Scientist: The target is an ArnR1-like winged helix-turn-helix domain-containing protein from Bacillota.

Target sequence: MLLPSRMAVLNQMYDEKTVNVDSVMDALRADYGNEKQFNSKMYLDHLLALEANGLVEMSSYNLDEKDNLVMHYAITEDGRHTVDKYVDQKYRRN

Starting nanobody, numbered sequentially along the chain: QVQLVESGGGLVQAGGSLRLSCAASGFIDSIEYSGWYRQAPGKQRELVAAIESDGSTRYADFVKGRFTISRGNAKNTVYLQMNSLSVEDTAVYYCATVARLRGRRSLHVYWGQGTQVTVSS

In silico complex, binder last:
């Protein structure tokens, strides 16, 4: 059973130093690539929502070849604790 | 709390000039990036010009040397000097800032409310 996509984003970042929208989508494409919400706008919304809850933080930026502002995010300590709690809770129910 | 205050927009005749300014208020430790963007009706928001903390600048192809982004003498202010304006430059212009707040390590993106630039023929 797949995690909800926002939690999958957070989980993908658990051991990663940083992600941006494109890199996290690339990592999740095999499992989530056929979902309606598998697009850059929805995945940016995931990262922004996680940031608003203190689970990730923006650590750097760059401009891509089309001059778009690309934001890079890293998981926070609270973010790691959330992943740990979600996985433990999930296993307990089974 | 950070606010971006934009000014300098308005109505100008084709061939004229305007100078936009964007002042960031609040307890900012550093500004890593400042950019001017614009959005015309029915179009997507697009980069006009950007300046990074090291002073490097970038301009959209449509600028064609007519605009100049710069930092003011006062910390946390960025300008866009717009010369040789044409009707196609009519849009709402937004400033965006990537900044680190005092006492925090993370970066944050802030957007201004926009200032209207209208170029009449």
């Amino acid at each position: 059973m797949l995690l909800p996509s926002r939690m999958a984003v957070l989980n993908q970042m658990y051991d990663e130093k940083t992600v941006n929208v494109d890199s996290v989508m690339d990592a999740l494409r095999a499992d989530y690539g056929n979902e309606k919400q598998f697009n850059s706008k929805m995945y940016l919304d995931h990262l922004l929502a996680l940031e608003a809850n203190g689970l990730v933080e923006m650590s750097s930026y760059n401009l891509d070849e089309k001059d778009n502002l690309v934001m890079h995010y890293a998981i926070t300590e609270d973010g790691r604790h959330t992943v740990d709690k979600y996985v433990d809770q999930k296993y307990r129910r089974n | 709390q950070v606010q971006l205050v934009e000014s300098g927009g308005g109505l100008v005749q084709a061939g004229g000039s305007l100078r936009l300014s964007c002042a960031a208020s609040g307890f900012i430790d550093s500004i890593e990036y400042s950019g001017w963007y614009r959005q015309a009706p029915g179009k997507q928001r697009e980069l006009v010009a950007a300046i990074e903390s090291d002073g490097s600048t970038r301009y959209a192809d449509f600028v064609k040397g007519r605009f100049t982004i710069s930092r003011g003498n006062a910390k946390n202010t960025v300008y866009l000097q717009m010369n040789s304006l044409s009707v196609e430059d009519t849009a709402v212009y937004y400033c965006a800032t990537v900044a680190r707040l005092r006492g925090r390590r993370s970066l944050h993106v802030y957007w201004g409310q926009g200032t209207q630039v209208t170029v009449s023929s």

Colleague: All the structures and outcomes here are computed predictions, plausible but unconfirmed by measurement.

Scientist: What happens when the binder takes E52I in CDR2 together with V98I in CDR3?

Colleague: The pair ranks better than the start and becomes the reference, the design that further changes build on. Binder E52 hydrogen-bonds to target Y61 and rests against it, whereas I52 only grazes it. I98, like the valine, lies against target strand residues M58, Y61 and L69. Its extra carbon may fill that hydrophobic patch more fully, but this variant cannot assign the credit to either change.

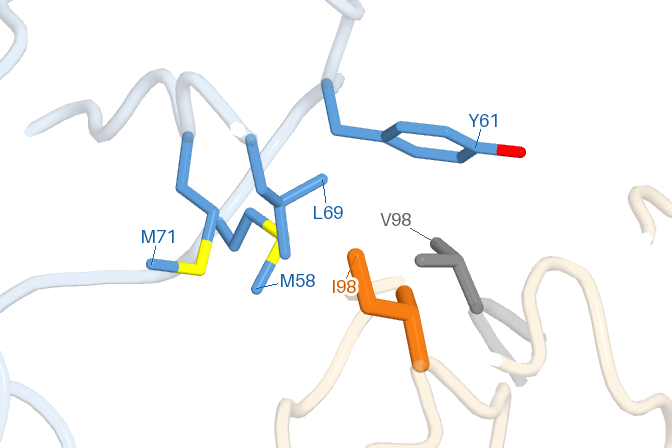
V98I is shown with the old side chain in gray, the new one in orange, and target M58, Y61, L69 and M71 in blue. Here and below, any dashes link polar atoms that lie close in one sampled model; a bond that most other predictions lack is treated as absent in the text.

Scientist: What about I98E, at that same CDR3 position?

Colleague: It is predicted to be highly damaging, and the variant has no reliable placement on the target. The isoleucine sits among target M58, Y61 and L69. A glutamate there would probably have to shed water with no positive partner to compensate.

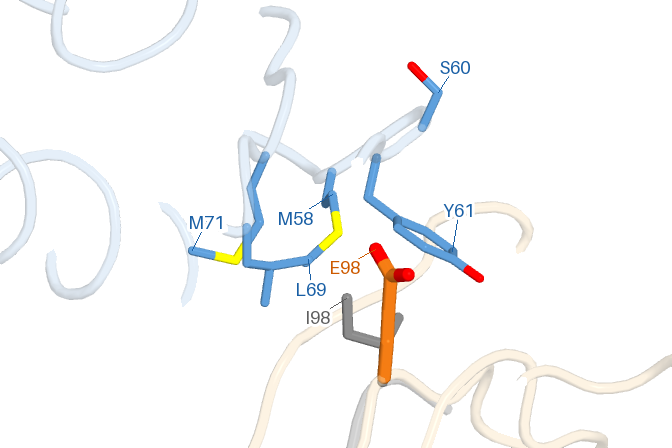
The I98E variant is laid onto the reference pose beside target M58, S60, Y61, L69 and M71.

Scientist: Further along CDR3, how does L107F fare?

Colleague: It ranks far worse. Binder L107 makes a backbone-to-backbone hydrogen bond with target M58 and nestles against M58 and S60. The variant's binding mode is uncertain, so I can only infer that a rigid ring fits poorly where the two backbones come so close.

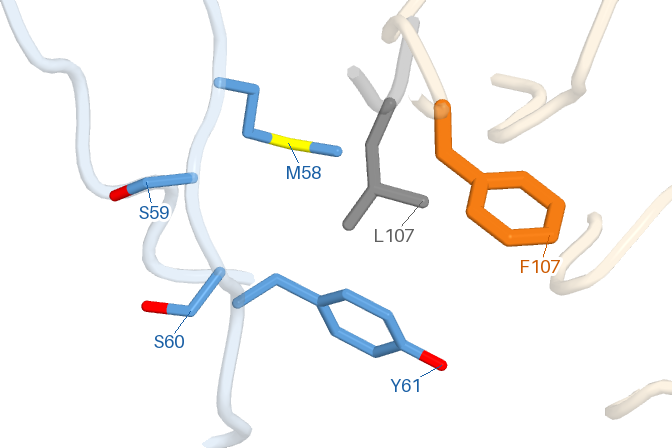
L107F appears with target M58, S59, S60 and Y61.

Scientist: And E32F, in CDR1?

Colleague: That is computed to be strongly unfavorable. Binder E32 is linked to target Y61 by a backbone hydrogen bond, and with phenylalanine no dependable complex emerges. A backbone bond could in principle survive a new side chain, so that contact alone doesn't explain the loss.

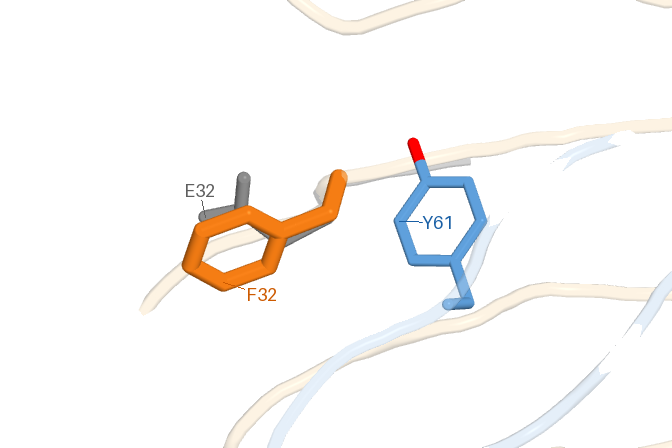
The E32F variant is superimposed on the reference pose near target Y61.

Scientist: What does E32W do?

Colleague: It is predicted to diminish binding sharply. The structure is too uncertain to say whether the backbone bond to target Y61 remains. With phenylalanine and tryptophan behaving alike, this position may be a poor home for large rings, or may benefit from glutamate's charge.

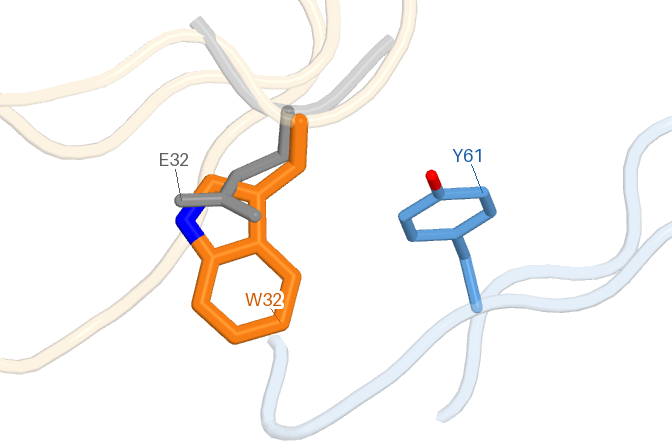
The E32W variant is overlaid on the reference pose, with target Y61 drawn.

Scientist: Suppose the binder combines R58Q in CDR2 with L107Y.

Colleague: The combination ranks far worse and gives no trustworthy pose. Binder R58 starts out with a salt bridge to target D67 and a contact with L63, and neutral glutamine cannot keep that charge pairing. Tyrosine also puts a ring where leucine meets target M58 and S60. Either change, or both, could be responsible.

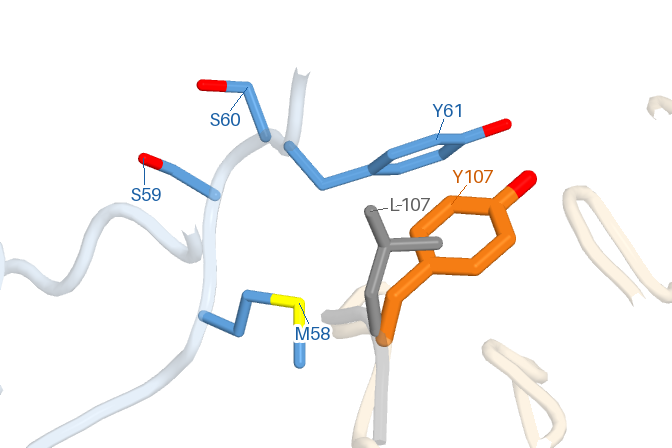
L107Y is shown with the variant laid onto the reference pose, beside target M58, S59, S60 and Y61.

Scientist: How about E32W paired with H108R in CDR3?

Colleague: This is predicted to be very damaging, with the binder's position unresolved. Binder H108 only brushes target E51 and M58. Arginine could in principle pair with E51, but it does not rescue E32W, which causes a large drop by itself at the position bonded to target Y61.

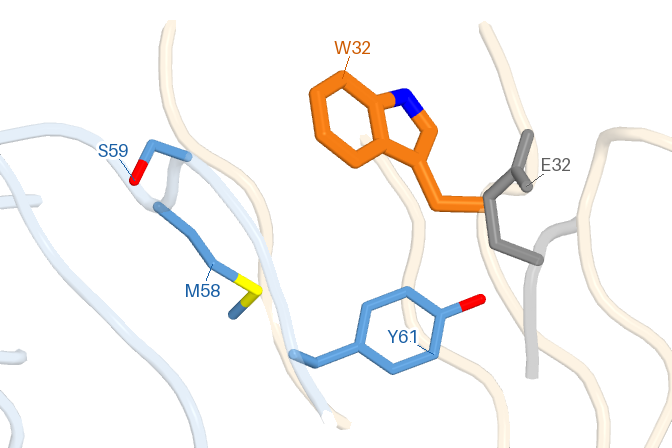
E32W is drawn with target M58, S59 and Y61.

Scientist: What is the effect of H108Q alone?

Colleague: It is predicted to be tolerated, ranking about level with the reference, and is not carried forward. Glutamine skims target E51 and M58 just as histidine does, which suggests that the histidine ring contributes little.

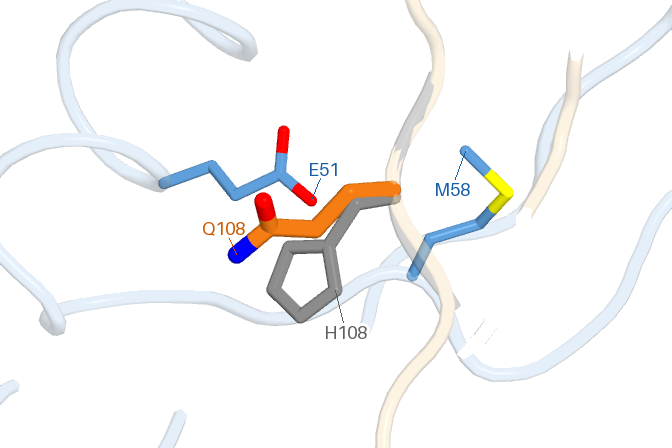
H108Q is shown next to target E51 and M58.

Scientist: Back at binder position 98, what about I98N?

Colleague: It is computed to be highly unfavorable, and no convincing complex forms. Asparagine is close to isoleucine in size, but its amide is a poor match for target M58, Y61 and L69. Taken with I98E, this suggests that polarity is costly here even without a charge.

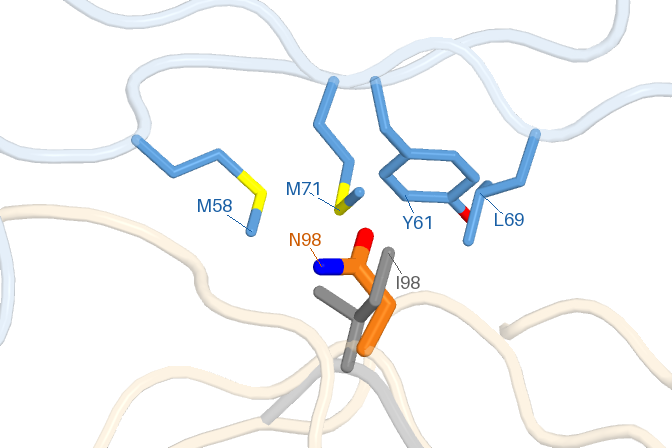
The I98N variant is placed on the reference pose among target M58, Y61, L69 and M71.

Scientist: How do the neighboring CDR3 changes S106R and L107I do together?

Colleague: They rank worse. In the reference, S106 leans on target E57 and L107 on M58 and S60, while the variant's contacts can't be assigned with confidence. Any attraction between arginine and E57 is apparently not enough. Isoleucine branches next to the backbone and might disturb the hydrogen bond to M58, though the two effects aren't separated.

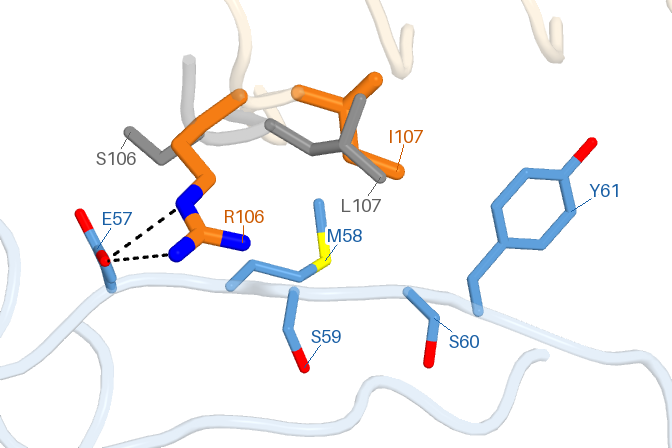
L107I and S106R appear alongside target E57, M58, S59, S60 and Y61.

Scientist: What does H108T give?

Colleague: It is predicted to boost binding, and joins I52 and I98 in the new reference. Threonine makes only glancing contact with target E51 and M58, as histidine does, and binder framework residue L47 loses its contact with target D67. Those contacts don't explain the gain. One possibility is that threonine, which favors extended backbones, steadies this stretch of CDR3.

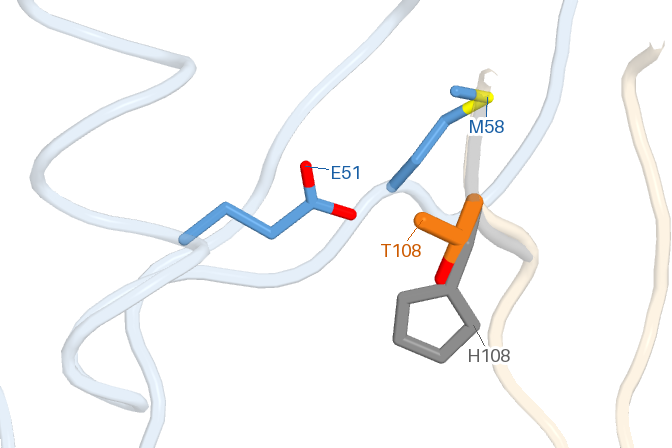
H108T is drawn beside target E51 and M58.

Scientist: In CDR1, how does Y33I rank?

Colleague: Far worse, without a well-defined pose. Binder Y33 lies against target Y61 and L69. Isoleucine is hydrophobic too, but it probably lacks the reach and flat face that let tyrosine cover those residues.

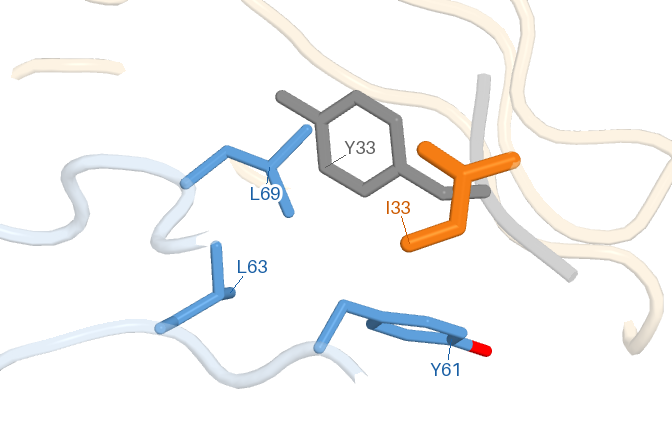
Y33I is shown with target Y61, L63 and L69.

Scientist: And V109L, in CDR3?

Colleague: That is predicted to be advantageous, so the reference now carries L109 as well. The valine touches target M58 and M71, while the leucine rests on M71 alone. Binder E32 also stops packing against target Y61, and binder I98 loses a contact with M71 that it has in the preceding reference. Leucine's longer reach may suit the flexible methionine, but the contacts give no clear reason for the improvement.

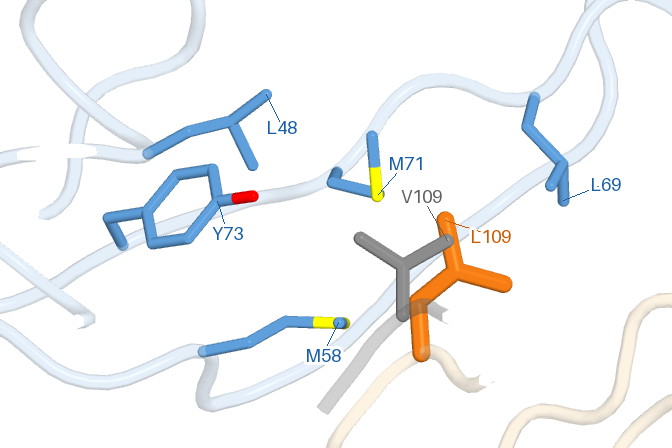
V109L appears among target L48, M58, L69, M71 and Y73.

Scientist: What happens with Y33R?

Colleague: It is predicted to diminish binding greatly. The binder adopts a different pose, in which R33 forms a salt bridge with target helix residue E51, touches M71 and hydrogen-bonds to Y73. These contacts sound attractive, but they replace tyrosine's packing against target Y61 and L69, and apparently don't make up for leaving the original arrangement.

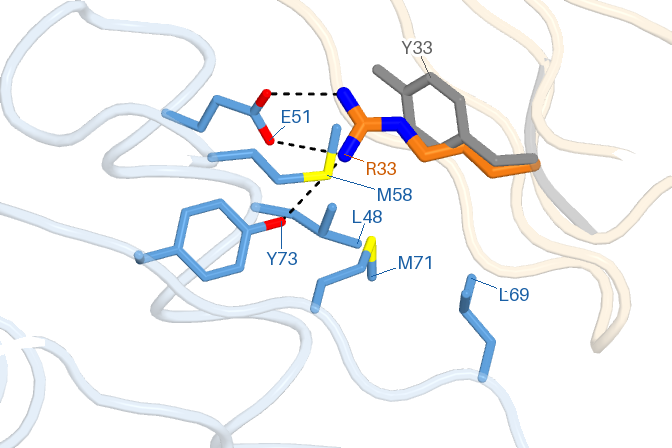
Y33R is shown with the old binder laid onto the new pose, near target L48, E51, M58, L69, M71 and Y73.

Scientist: What about I52E, restoring the starting residue, together with S106P?

Colleague: The pair is computed to be about neutral, and the reference stays as it is. Binder I52, which by now rests on target L63, gives way to a glutamate that again touches and hydrogen-bonds to Y61, while binder R58 picks up contact with L63. Proline meets target E57 as serine does. Both positions may be permissive, although opposing effects could also cancel.

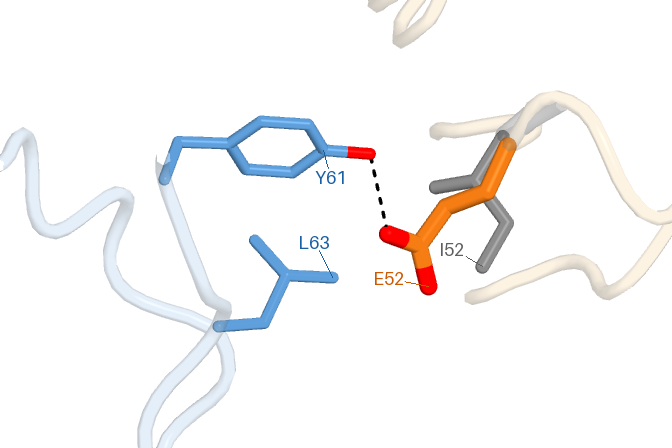
I52E is drawn with target Y61 and L63.

Scientist: How does I98M compare?

Colleague: It ranks far worse. In the current reference, I98 sits against target Y61 and L69. Methionine instead meets target M58, Y61 and M71, the pose shifts, and binder L109 comes into contact with L69. Hydrophobicity alone therefore seems insufficient, and isoleucine's compact, branched shape may help hold the binder in place.

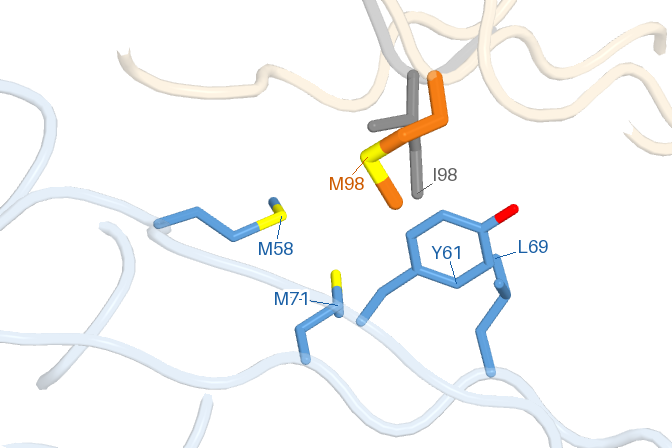
I98M is shown among target M58, Y61, L69 and M71.

Scientist: What is the prediction for L107R?

Colleague: It is computed to be unfavorable. Arginine still lies against target M58 and hydrogen-bonds to the backbone of S59, but leucine's backbone bond to M58 and its contact with S60 are gone. Binder S106 also leaves target E57. Elsewhere, binder L47, R58 and L109 gain contacts with target D67, L63 and L69, respectively, which apparently don't offset the disturbance along the strand.

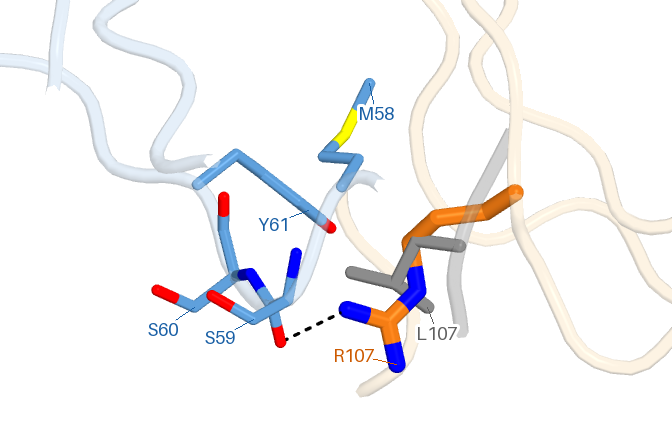
L107R appears beside target M58, S59, S60 and Y61.

Scientist: And S106K with L107Y?

Colleague: That variant is predicted to be severely damaging, with no credible docking arrangement. It alters both the binder residue resting on target E57 and the one bonded to the M58 backbone. Lysine's share is unknown, but the result fits the large losses in the other variants with a ring at position 107.

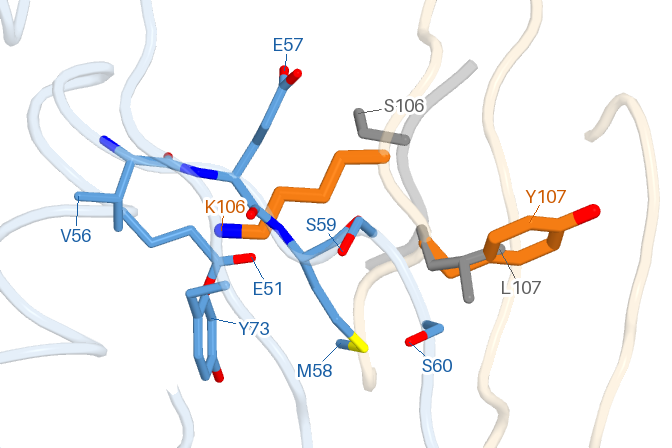
The variant with L107Y and S106K is laid onto the reference pose near target E51, V56, E57, M58, S59, S60 and Y73.

Scientist: Which design comes out best overall?

Colleague: The one carrying E52I, V98I, H108T and V109L. It ranks far better than the start, and its interface is predicted with moderate confidence.

Final sequence: QVQLVESGGGLVQAGGSLRLSCAASGFIDSIEYSGWYRQAPGKQRELVAAIISDGSTRYADFVKGRFTISRGNAKNTVYLQMNSLSVEDTAVYYCATIARLRGRRSLTLYWGQGTQVTVSS

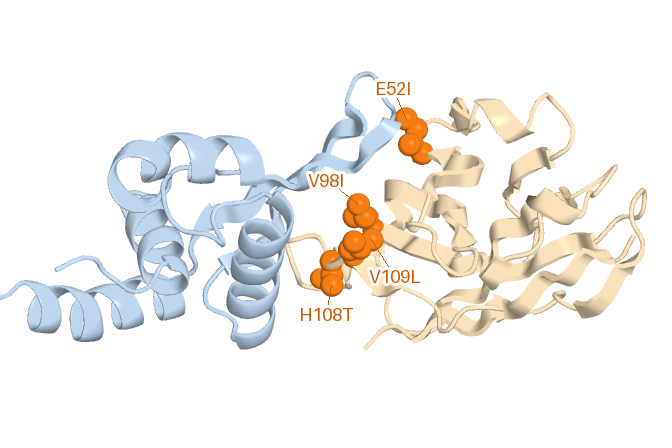
The whole final complex is shown with the target in pale blue, the binder in pale orange, and the side chains that differ from the start as orange spheres.

Scientist: So what does this target want from a binder?

Colleague: The predictions favor closely fitted, mostly hydrophobic side chains over the target's strand residues M58, Y61, L63, L69 and M71. On the binder, that means tyrosine at 33 and a compact, branched isoleucine at 98, both against target Y61 and L69. It also means leucine at 107, with its backbone bonded to target M58, and leucine at 109 against target M71.

Around that core, the best-ranked design keeps binder E32, with its backbone bond to target Y61, and binder R58, with its salt bridge to target D67, though the arginine's value is never isolated. Threonine is favored at 108 despite making little contact. Positions 52 and 106 may allow more variety, but the evidence there comes only from paired changes.

The predictions argue against polar residues or methionine at 98, aromatic rings at 32 or 107, arginine at 107, and trading Y33 for isoleucine or arginine. They favor preserving the fit along the target's strands over adding polar contacts that disturb it.